User: The target is indole-3-glycerol-phosphate synthase from an unclassified Sulfurospirillum: MIILGHKFFEHEKLYTVSSFEQIKNTPTNSTLLLNFQETDILNFIKDLKENSISFALEVQSIKELIFANSFGAKFILIEEFLAIDAQKIANEYLFDSKILVKINSEEEIEKFALLGIDGVVFNEAIC

The starting design is an 87-residue minibinder: MNFEQVLGLLSRAGTKLNIFNNRVKDGSGLSKEEILAAFDGEAESLEEVKRLADENRSNMSEEQYDYIIRKSDLYLAFAAEYKREAQ

A model of the two together, with the target as the first chain:
């Protein structure tokens, strides 16, 4: 199980950006966090891929989840509401992208581990 | 608006709260007035999410609606807590 933003398990942080200009304010070689619903997101993703920049995508539907994997997102961040369906789809179609559920407490780790979710992300990892 | 669109607004407001709270903890460089205004702004966005869920209730299931309301209230509680801690 992947755990981001917990002091014991992960040093990786996800740096929220919505434009290429904002990348200059992020650490070198960091994983960027995008929202699928941002304006002109497809062109931004194309630019990131052309520059071999790692990215995560926050999505709000199974349709967006499927596109996020096809675009080569390293992580796909979801609300808990989608967790079971998202992981079922990811397993069925052998996603390379990992599904991360946004969580607010350590008690949620066991819940999502028992559900077979790829991982979880704490608020502290979202910058 | 459908569930996906309302969920997107909810998720963005939650992310902004997290970023702001992390900046406050790390020494934001913002004035106290700017910090309080930022948390108040996101609280207003979350109240708007709840209004949009009510207006668009027919476009979502009961489970979807309940999730939006519960999560919005959770983030509103976080915003209030973060605001108190920043003062």
């Amino acid at each position: 199980m992947i755990i981001l933003g917990h002091k014991f398990f992960e040093h990786e942080k996800l740096y929220t950006v919505s434009s290429f200009e904002q990348i200059k304010n992020t650490p070198t070689n960091s994983t960027l966090l995008l929202n699928f619903q941002e304006t002109d997101i497809l062109n931004f993703i194309k630019d990131l891929k052309e520059n071999s920049i790692s990215f995560a995508l926050e999505v709000q539907s199974i349709k967006e989840l499927i596109f996020a994997n096809s675009f080569g997102a390293k992580f796909i961040l979801i609300e808990e509401f989608l967790a079971i369906d998202a992981q079922k789809i990811a397993n069925e179609y052998l996603f390379d992208s990992k599904i991360l559920v946004k969580i607010n407490s350590e008690e949620e780790i066991e819940k999502f581990a028992l559900l077979g979710i790829d991982g979880v992300v704490f608020n502290e990892a979202i910058c | 608006m459908n569930f996906e669109q309302v969920l997107g607004l909810l998720s963005r407001a939650g992310t902004k709260l997290n970023i702001f709270n992390n900046r406050v903890k790390d020494g934001s460089g913002l004035s106290k007035e700017e910090i309080l205004a930022a948390f108040d702004g996101e609280a207003e966005s979350l109240e708007e999410v709840k209004r949009l869920a009510d207006e668009n209730r027919s476009n979502m299931s009961e489970e979807q609606y309940d999730y939006i309301i519960r999560k919005s209230d959770l983030y509103l509680a976080f915003a209030a807590e973060y605001k108190r801690e920043a003062q």

What is the site like?

Expert: Every structure and outcome here is computed, and none is measured. Binder helix 1 runs past target Q60 and E58 toward N123, I126 and C127, while helix 3 meets target E79, E80 and F81. Each trial modifies the best design so far, the template.

User: Does G8R/F78Q make the binder stick better?

Expert: Yes, predicted binding improves, and this becomes the template. G8 only grazes target Q37 and Q60; R8 packs against both, hydrogen-bonds to Q60 and forms a salt bridge with E64. Q78 loosens F78's contact with target N104. Arginine reaching an acid plausibly helps, though neither substitution is tested alone.

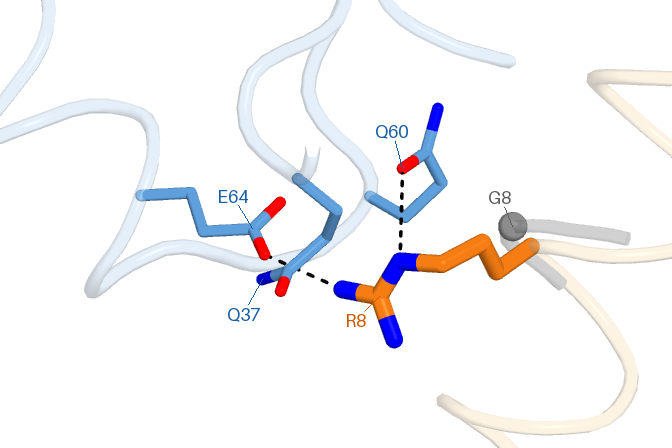
G8R with target Q37, Q60 and E64; the old side chain is gray, the new orange and target residues blue. Each close-up shows one of several predicted models, with close polar atoms joined by dashes; the text counts only contacts that most of the models share.

User: Does R8Y/T15S compromise recognition?

Expert: Yes, predicted recognition suffers severely, with no reliable pose. Tyrosine cannot replace R8's salt bridge to target E64, which may matter more than trimming T15, since serine retains a hydroxyl for target E58.

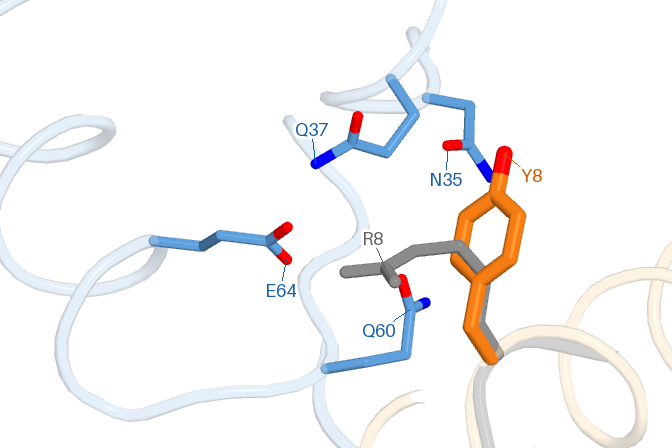
R8Y overlaid on the template pose, near target Q60 and E64.

User: Is F3Y/Y67F predicted to improve on the template?

Expert: No, it is a large step backward, and placement is uncertain. F3, against target F81, gains a hydroxyl, while Y67 loses the one available for hydrogen bonding at target E79 and E80. Either could hurt.

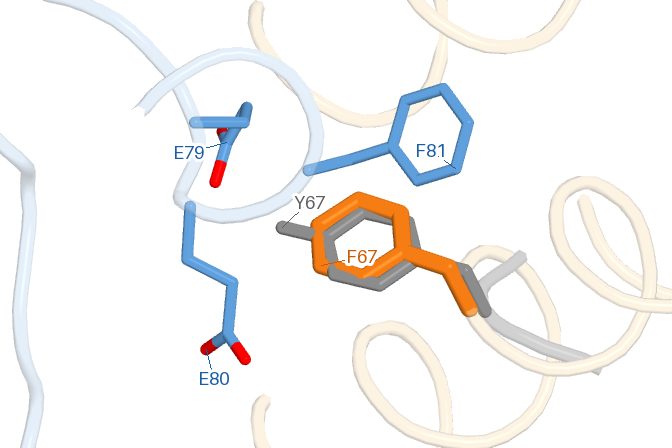
Y67F with target E79, E80 and F81.

User: How does F3L/L7H affect the bound state?

Expert: The modelled complex is strongly destabilised. L3 loses F3's packing against target F81, and H7 touches F81 instead of Q60 and E79. Binder Y67 also lets go of target E79, suggesting that these hydrophobic residues help seat their neighbours.

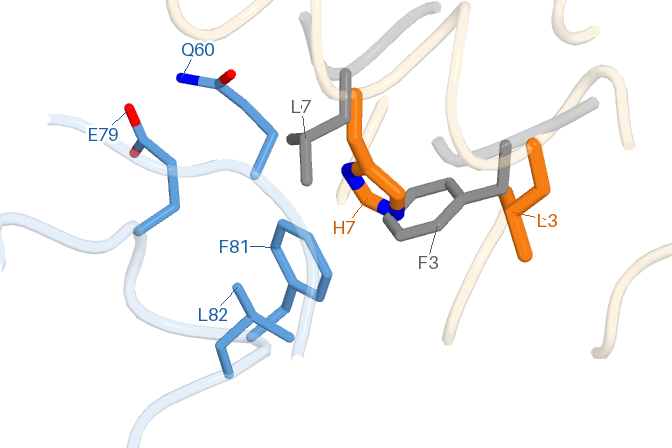
F3L/L7H with target Q60, E79 and F81.

User: Is S11E/T15R better, worse or the same?

Expert: Far worse in the prediction, with no dependable pose. S11 and T15 hydrogen-bond to target E79 and E58, respectively. Glutamate may repel E79, and both longer side chains may crowd the interface.

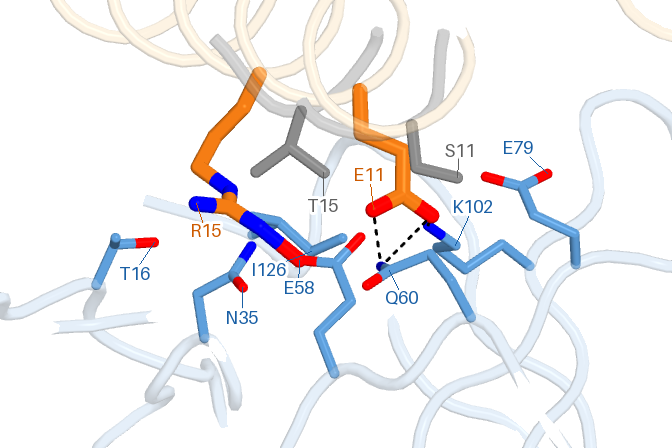
S11E/T15R with target E58, Q60 and E79.

User: Would R8S/Y75M be an upgrade?

Expert: No, a steep predicted downgrade. S8 hydrogen-bonds to target Q37 but loses R8's hydrogen bond to Q60 and bridge to E64, a plausible cost. M75 gives up Y75's faint contacts around target K102.

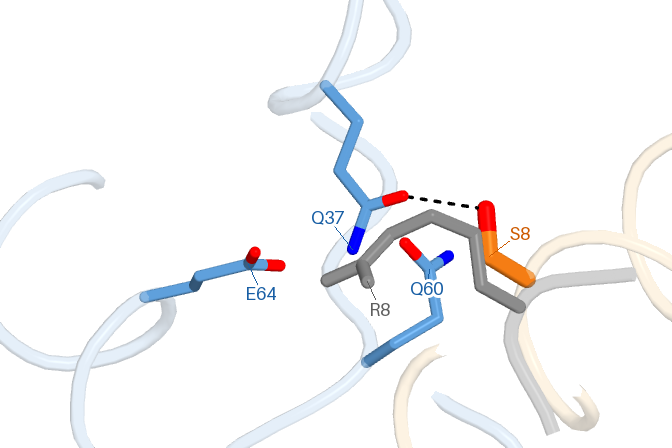
R8S with target Q37, Q60 and E64.

User: Does S11R/L74F tighten binding?

Expert: No, predicted binding is far worse, and the pose is unresolved. S11 sits against target Q60 and E79, and L74 against target N104. Both replacements may be too bulky, even though arginine's charge suits the nearby acids.

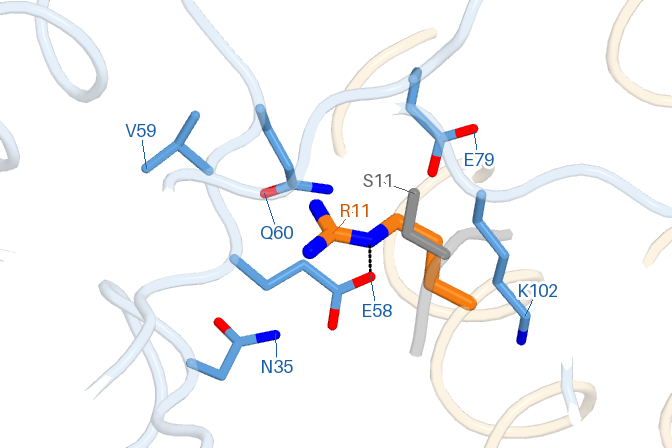
S11R with target E58, Q60 and E79.

User: Does S11E/L74E impair recognition?

Expert: Yes, heavily, in a prediction that cannot place the binder reliably. Acids replace S11, which bonds to target E79, and L74, which rests against target N104. Repulsion from this acidic site is a likely contributor.

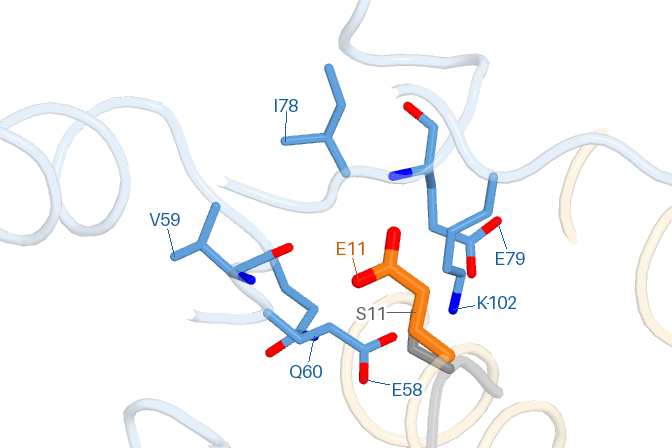
S11E overlaid on the template pose, near target E58 and E79.

User: Is L7F/N18L expected to be an improvement?

Expert: Yes, and it becomes the template. F7 keeps L7's contacts with target Q60 and E79 and adds F81 and L82. L18 gives up N18's hydrogen bond to target N123 but packs against both N123 and I126. Either added hydrophobic contact could be responsible.

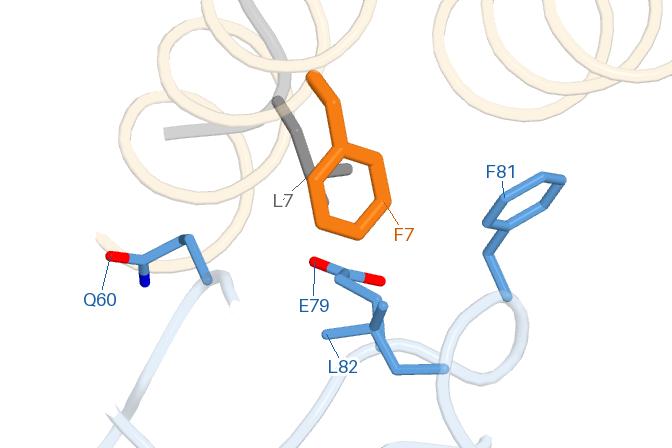
L7F with target Q60, E79, F81 and L82.

User: What does I19A/S45A do to the bound state?

Expert: Its computed stability is about unchanged, so the template stays. Like I19, A19 touches target T16, I126 and C127, suggesting that bulk is unnecessary there. Binder position 45, on helix 2, makes no lasting target contact either way.

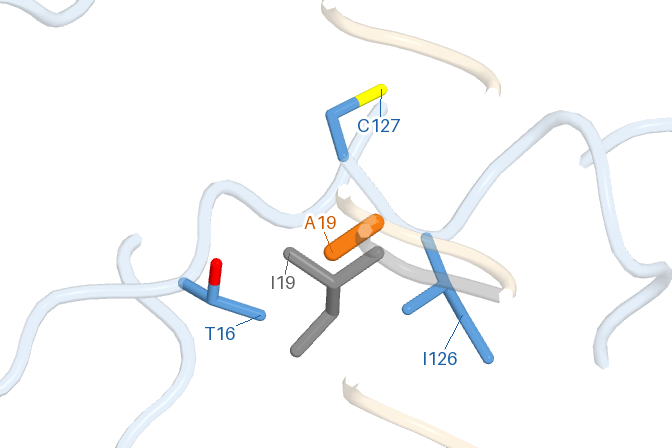
I19A with target T16, I126 and C127.

User: How does F7L/K71E compare with the template?

Expert: Far worse, as predicted, with no trustworthy pose. Leucine already served at binder position 7, so suspicion falls on K71E, which turns a positive charge near target E79 into a negative one.

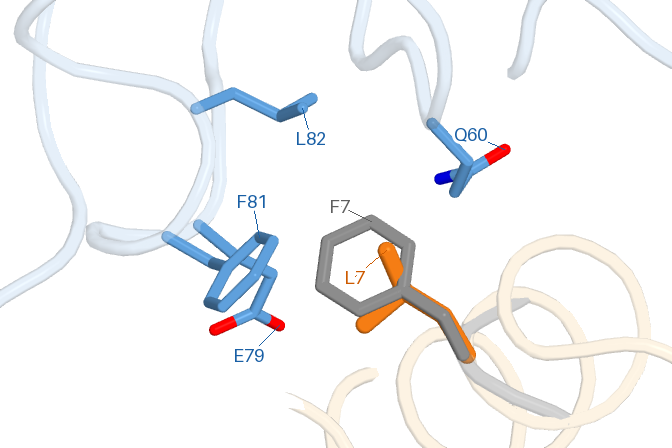
F7L overlaid on the template pose, near target E79, F81 and L82.

User: Suppose N22L/Y75L goes in. Is that an upgrade?

Expert: No, a major predicted downgrade, leaving placement unclear. N22 hydrogen-bonds to the target backbone at N123 and I126, and in this template Y75 bonds to target E79. Leucine side chains can do neither, which may explain the loss.

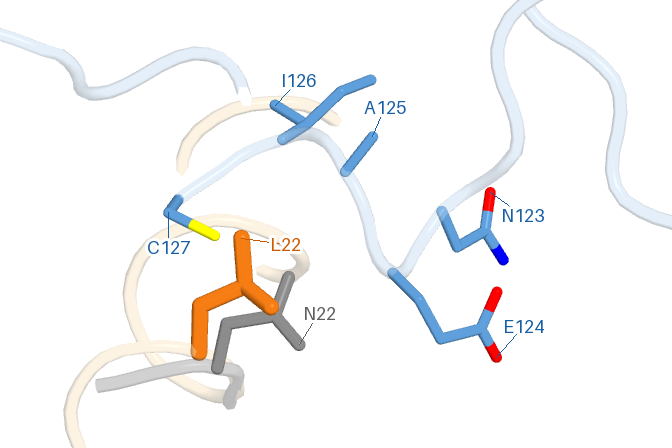
N22L overlaid on the template pose, near target N123 and I126.

User: Does S11R/Q64V strengthen the binder's hold?

Expert: No, predicted binding is much weaker, without a settled pose. Q64 merely brushes target F81, whereas S11 hydrogen-bonds to target Q60 and E79. Crowding by arginine again seems plausible.

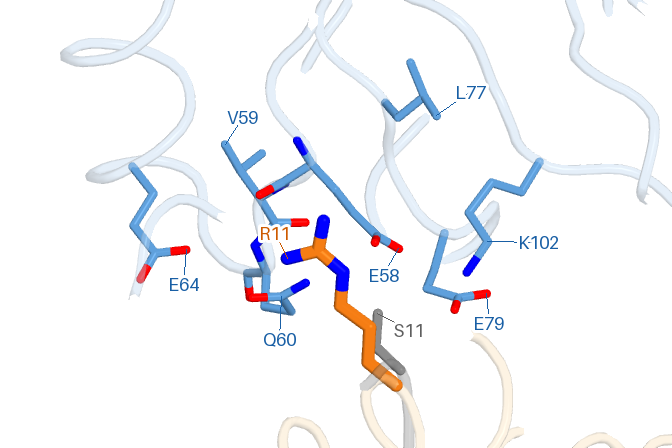
S11R overlaid on the template pose, near target Q60 and E79.

User: Is recognition compromised by E4T/N22H?

Expert: Yes, badly in the prediction, and no convincing arrangement emerges. E4 has only a glancing contact with target S61. More probably, histidine's ring cannot reproduce N22's hydrogen bonds to the target backbone.

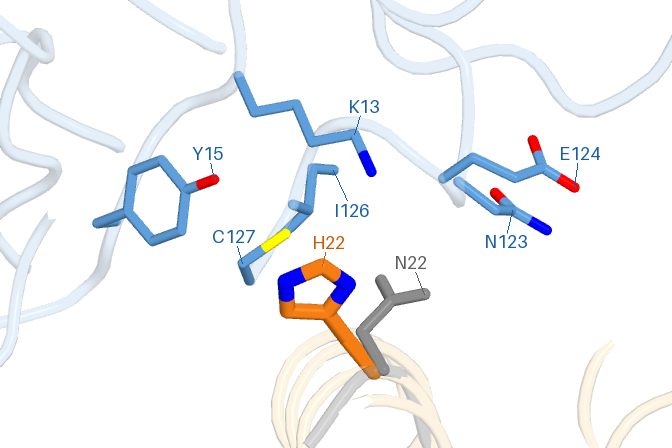
N22H overlaid on the template pose, near target N123, I126 and C127.

User: Is R12E/K71P a predicted improvement?

Expert: No, a big setback, with the pose in doubt. R12 lightly touches target N35, Q37 and Q60, and K71 skims target E79 and K102, so contacts explain little. Proline may disrupt helix 3, and glutamate may repel the acidic surface.

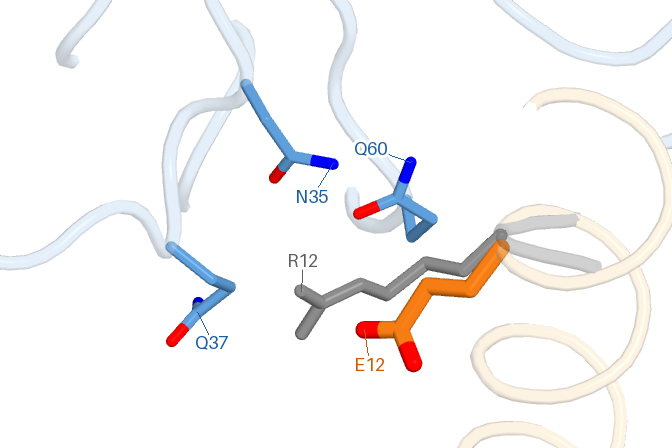
R12E overlaid on the template pose, near target N35, Q37 and Q60.

User: What is the impact of T15S/L18F on the bound state?

Expert: It is modelled as about equally stable, and the template stays. S15 keeps T15's hydrogen bonds to target E58 and K102, while F18 covers target N123 and I126 as L18 does. This tolerance points toward R8Y as the problem in R8Y/T15S.

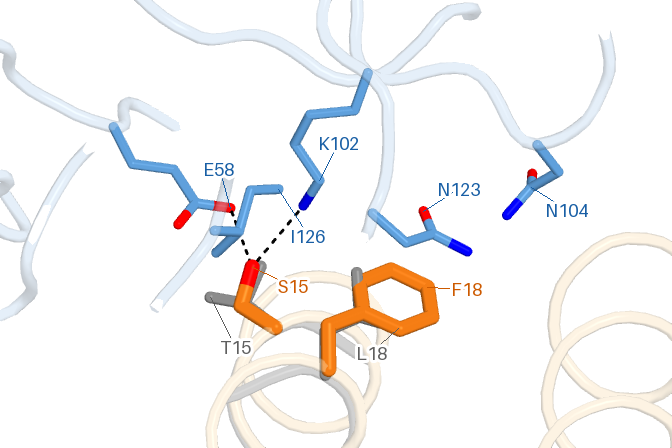
T15S/L18F with target E58, K102, N123 and I126.

User: Does S11M/I19A bind better, worse or the same?

Expert: Much worse, by prediction, and the binder finds no clear position. A19 was tolerated earlier, implicating methionine, which adds bulk and lacks S11's hydroxyl for target Q60 and E79.

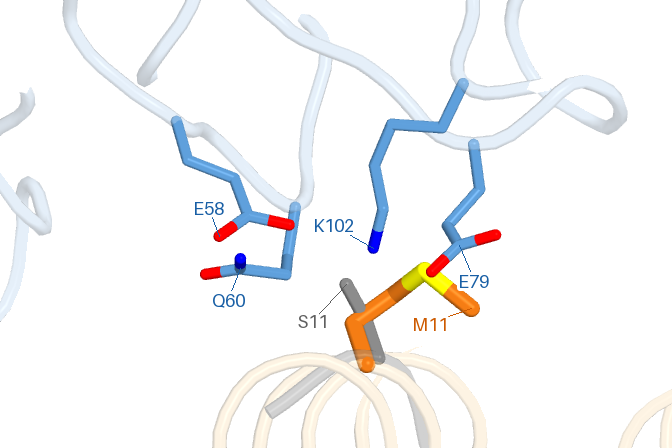
S11M overlaid on the template pose, near target Q60 and E79.

User: Would swapping in F7L/I19A upgrade binding?

Expert: Yes, it is a predicted upgrade and becomes the template. L7 keeps target Q60 and E79 but releases F81 and L82; A19 keeps target I126 and C127 but releases T16. Binder Y67 regains packing against target E79, though the contacts do not clearly explain the gain.

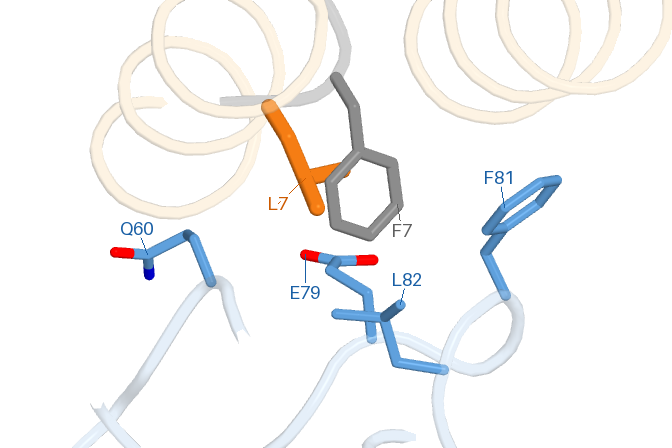
F7L with target Q60, E79, F81 and L82.

User: Which design is best overall?

Expert: The one carrying G8R/N18L/I19A/F78Q, predicted to bind far better than the start, with a confidently modelled interface: MNFEQVLRLLSRAGTKLLAFNNRVKDGSGLSKEEILAAFDGEAESLEEVKRLADENRSNMSEEQYDYIIRKSDLYLAQAAEYKREAQ

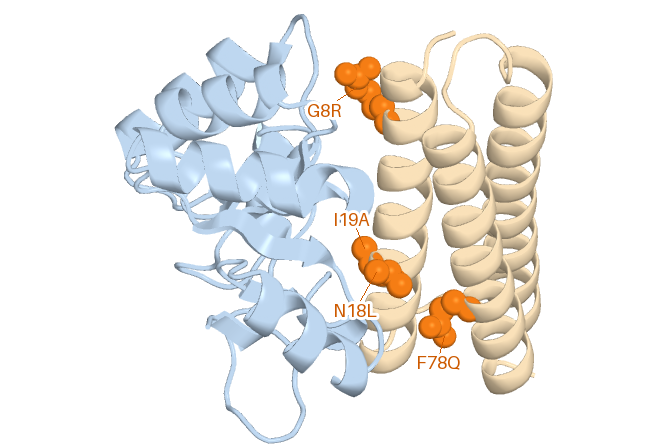
The final complex, with the target pale blue, the binder pale orange and side chains differing from the start as orange spheres.

User: What does this target want from a binder?

Expert: On binder helix 1, the predictions favor arginine at 8 for target Q60 and E64, and small hydroxyl side chains at 11 and 15 for target E79, E58 and K102. They also favor a hydrophobic residue at 18 against target I126, and asparagine at 22 for the adjacent target backbone. Leucine at 7 and alanine at 19 suffice. Binder F3 and Y67 supply aromatic packing against target F81, with Y67 also hydrogen-bonding to target E79.

Because substitutions come in pairs, individual preferences remain inferences. The predictions argue against long side chains at binder position 11, replacing R8 or N22, adding acids facing this acidic site, and putting proline in helix 3.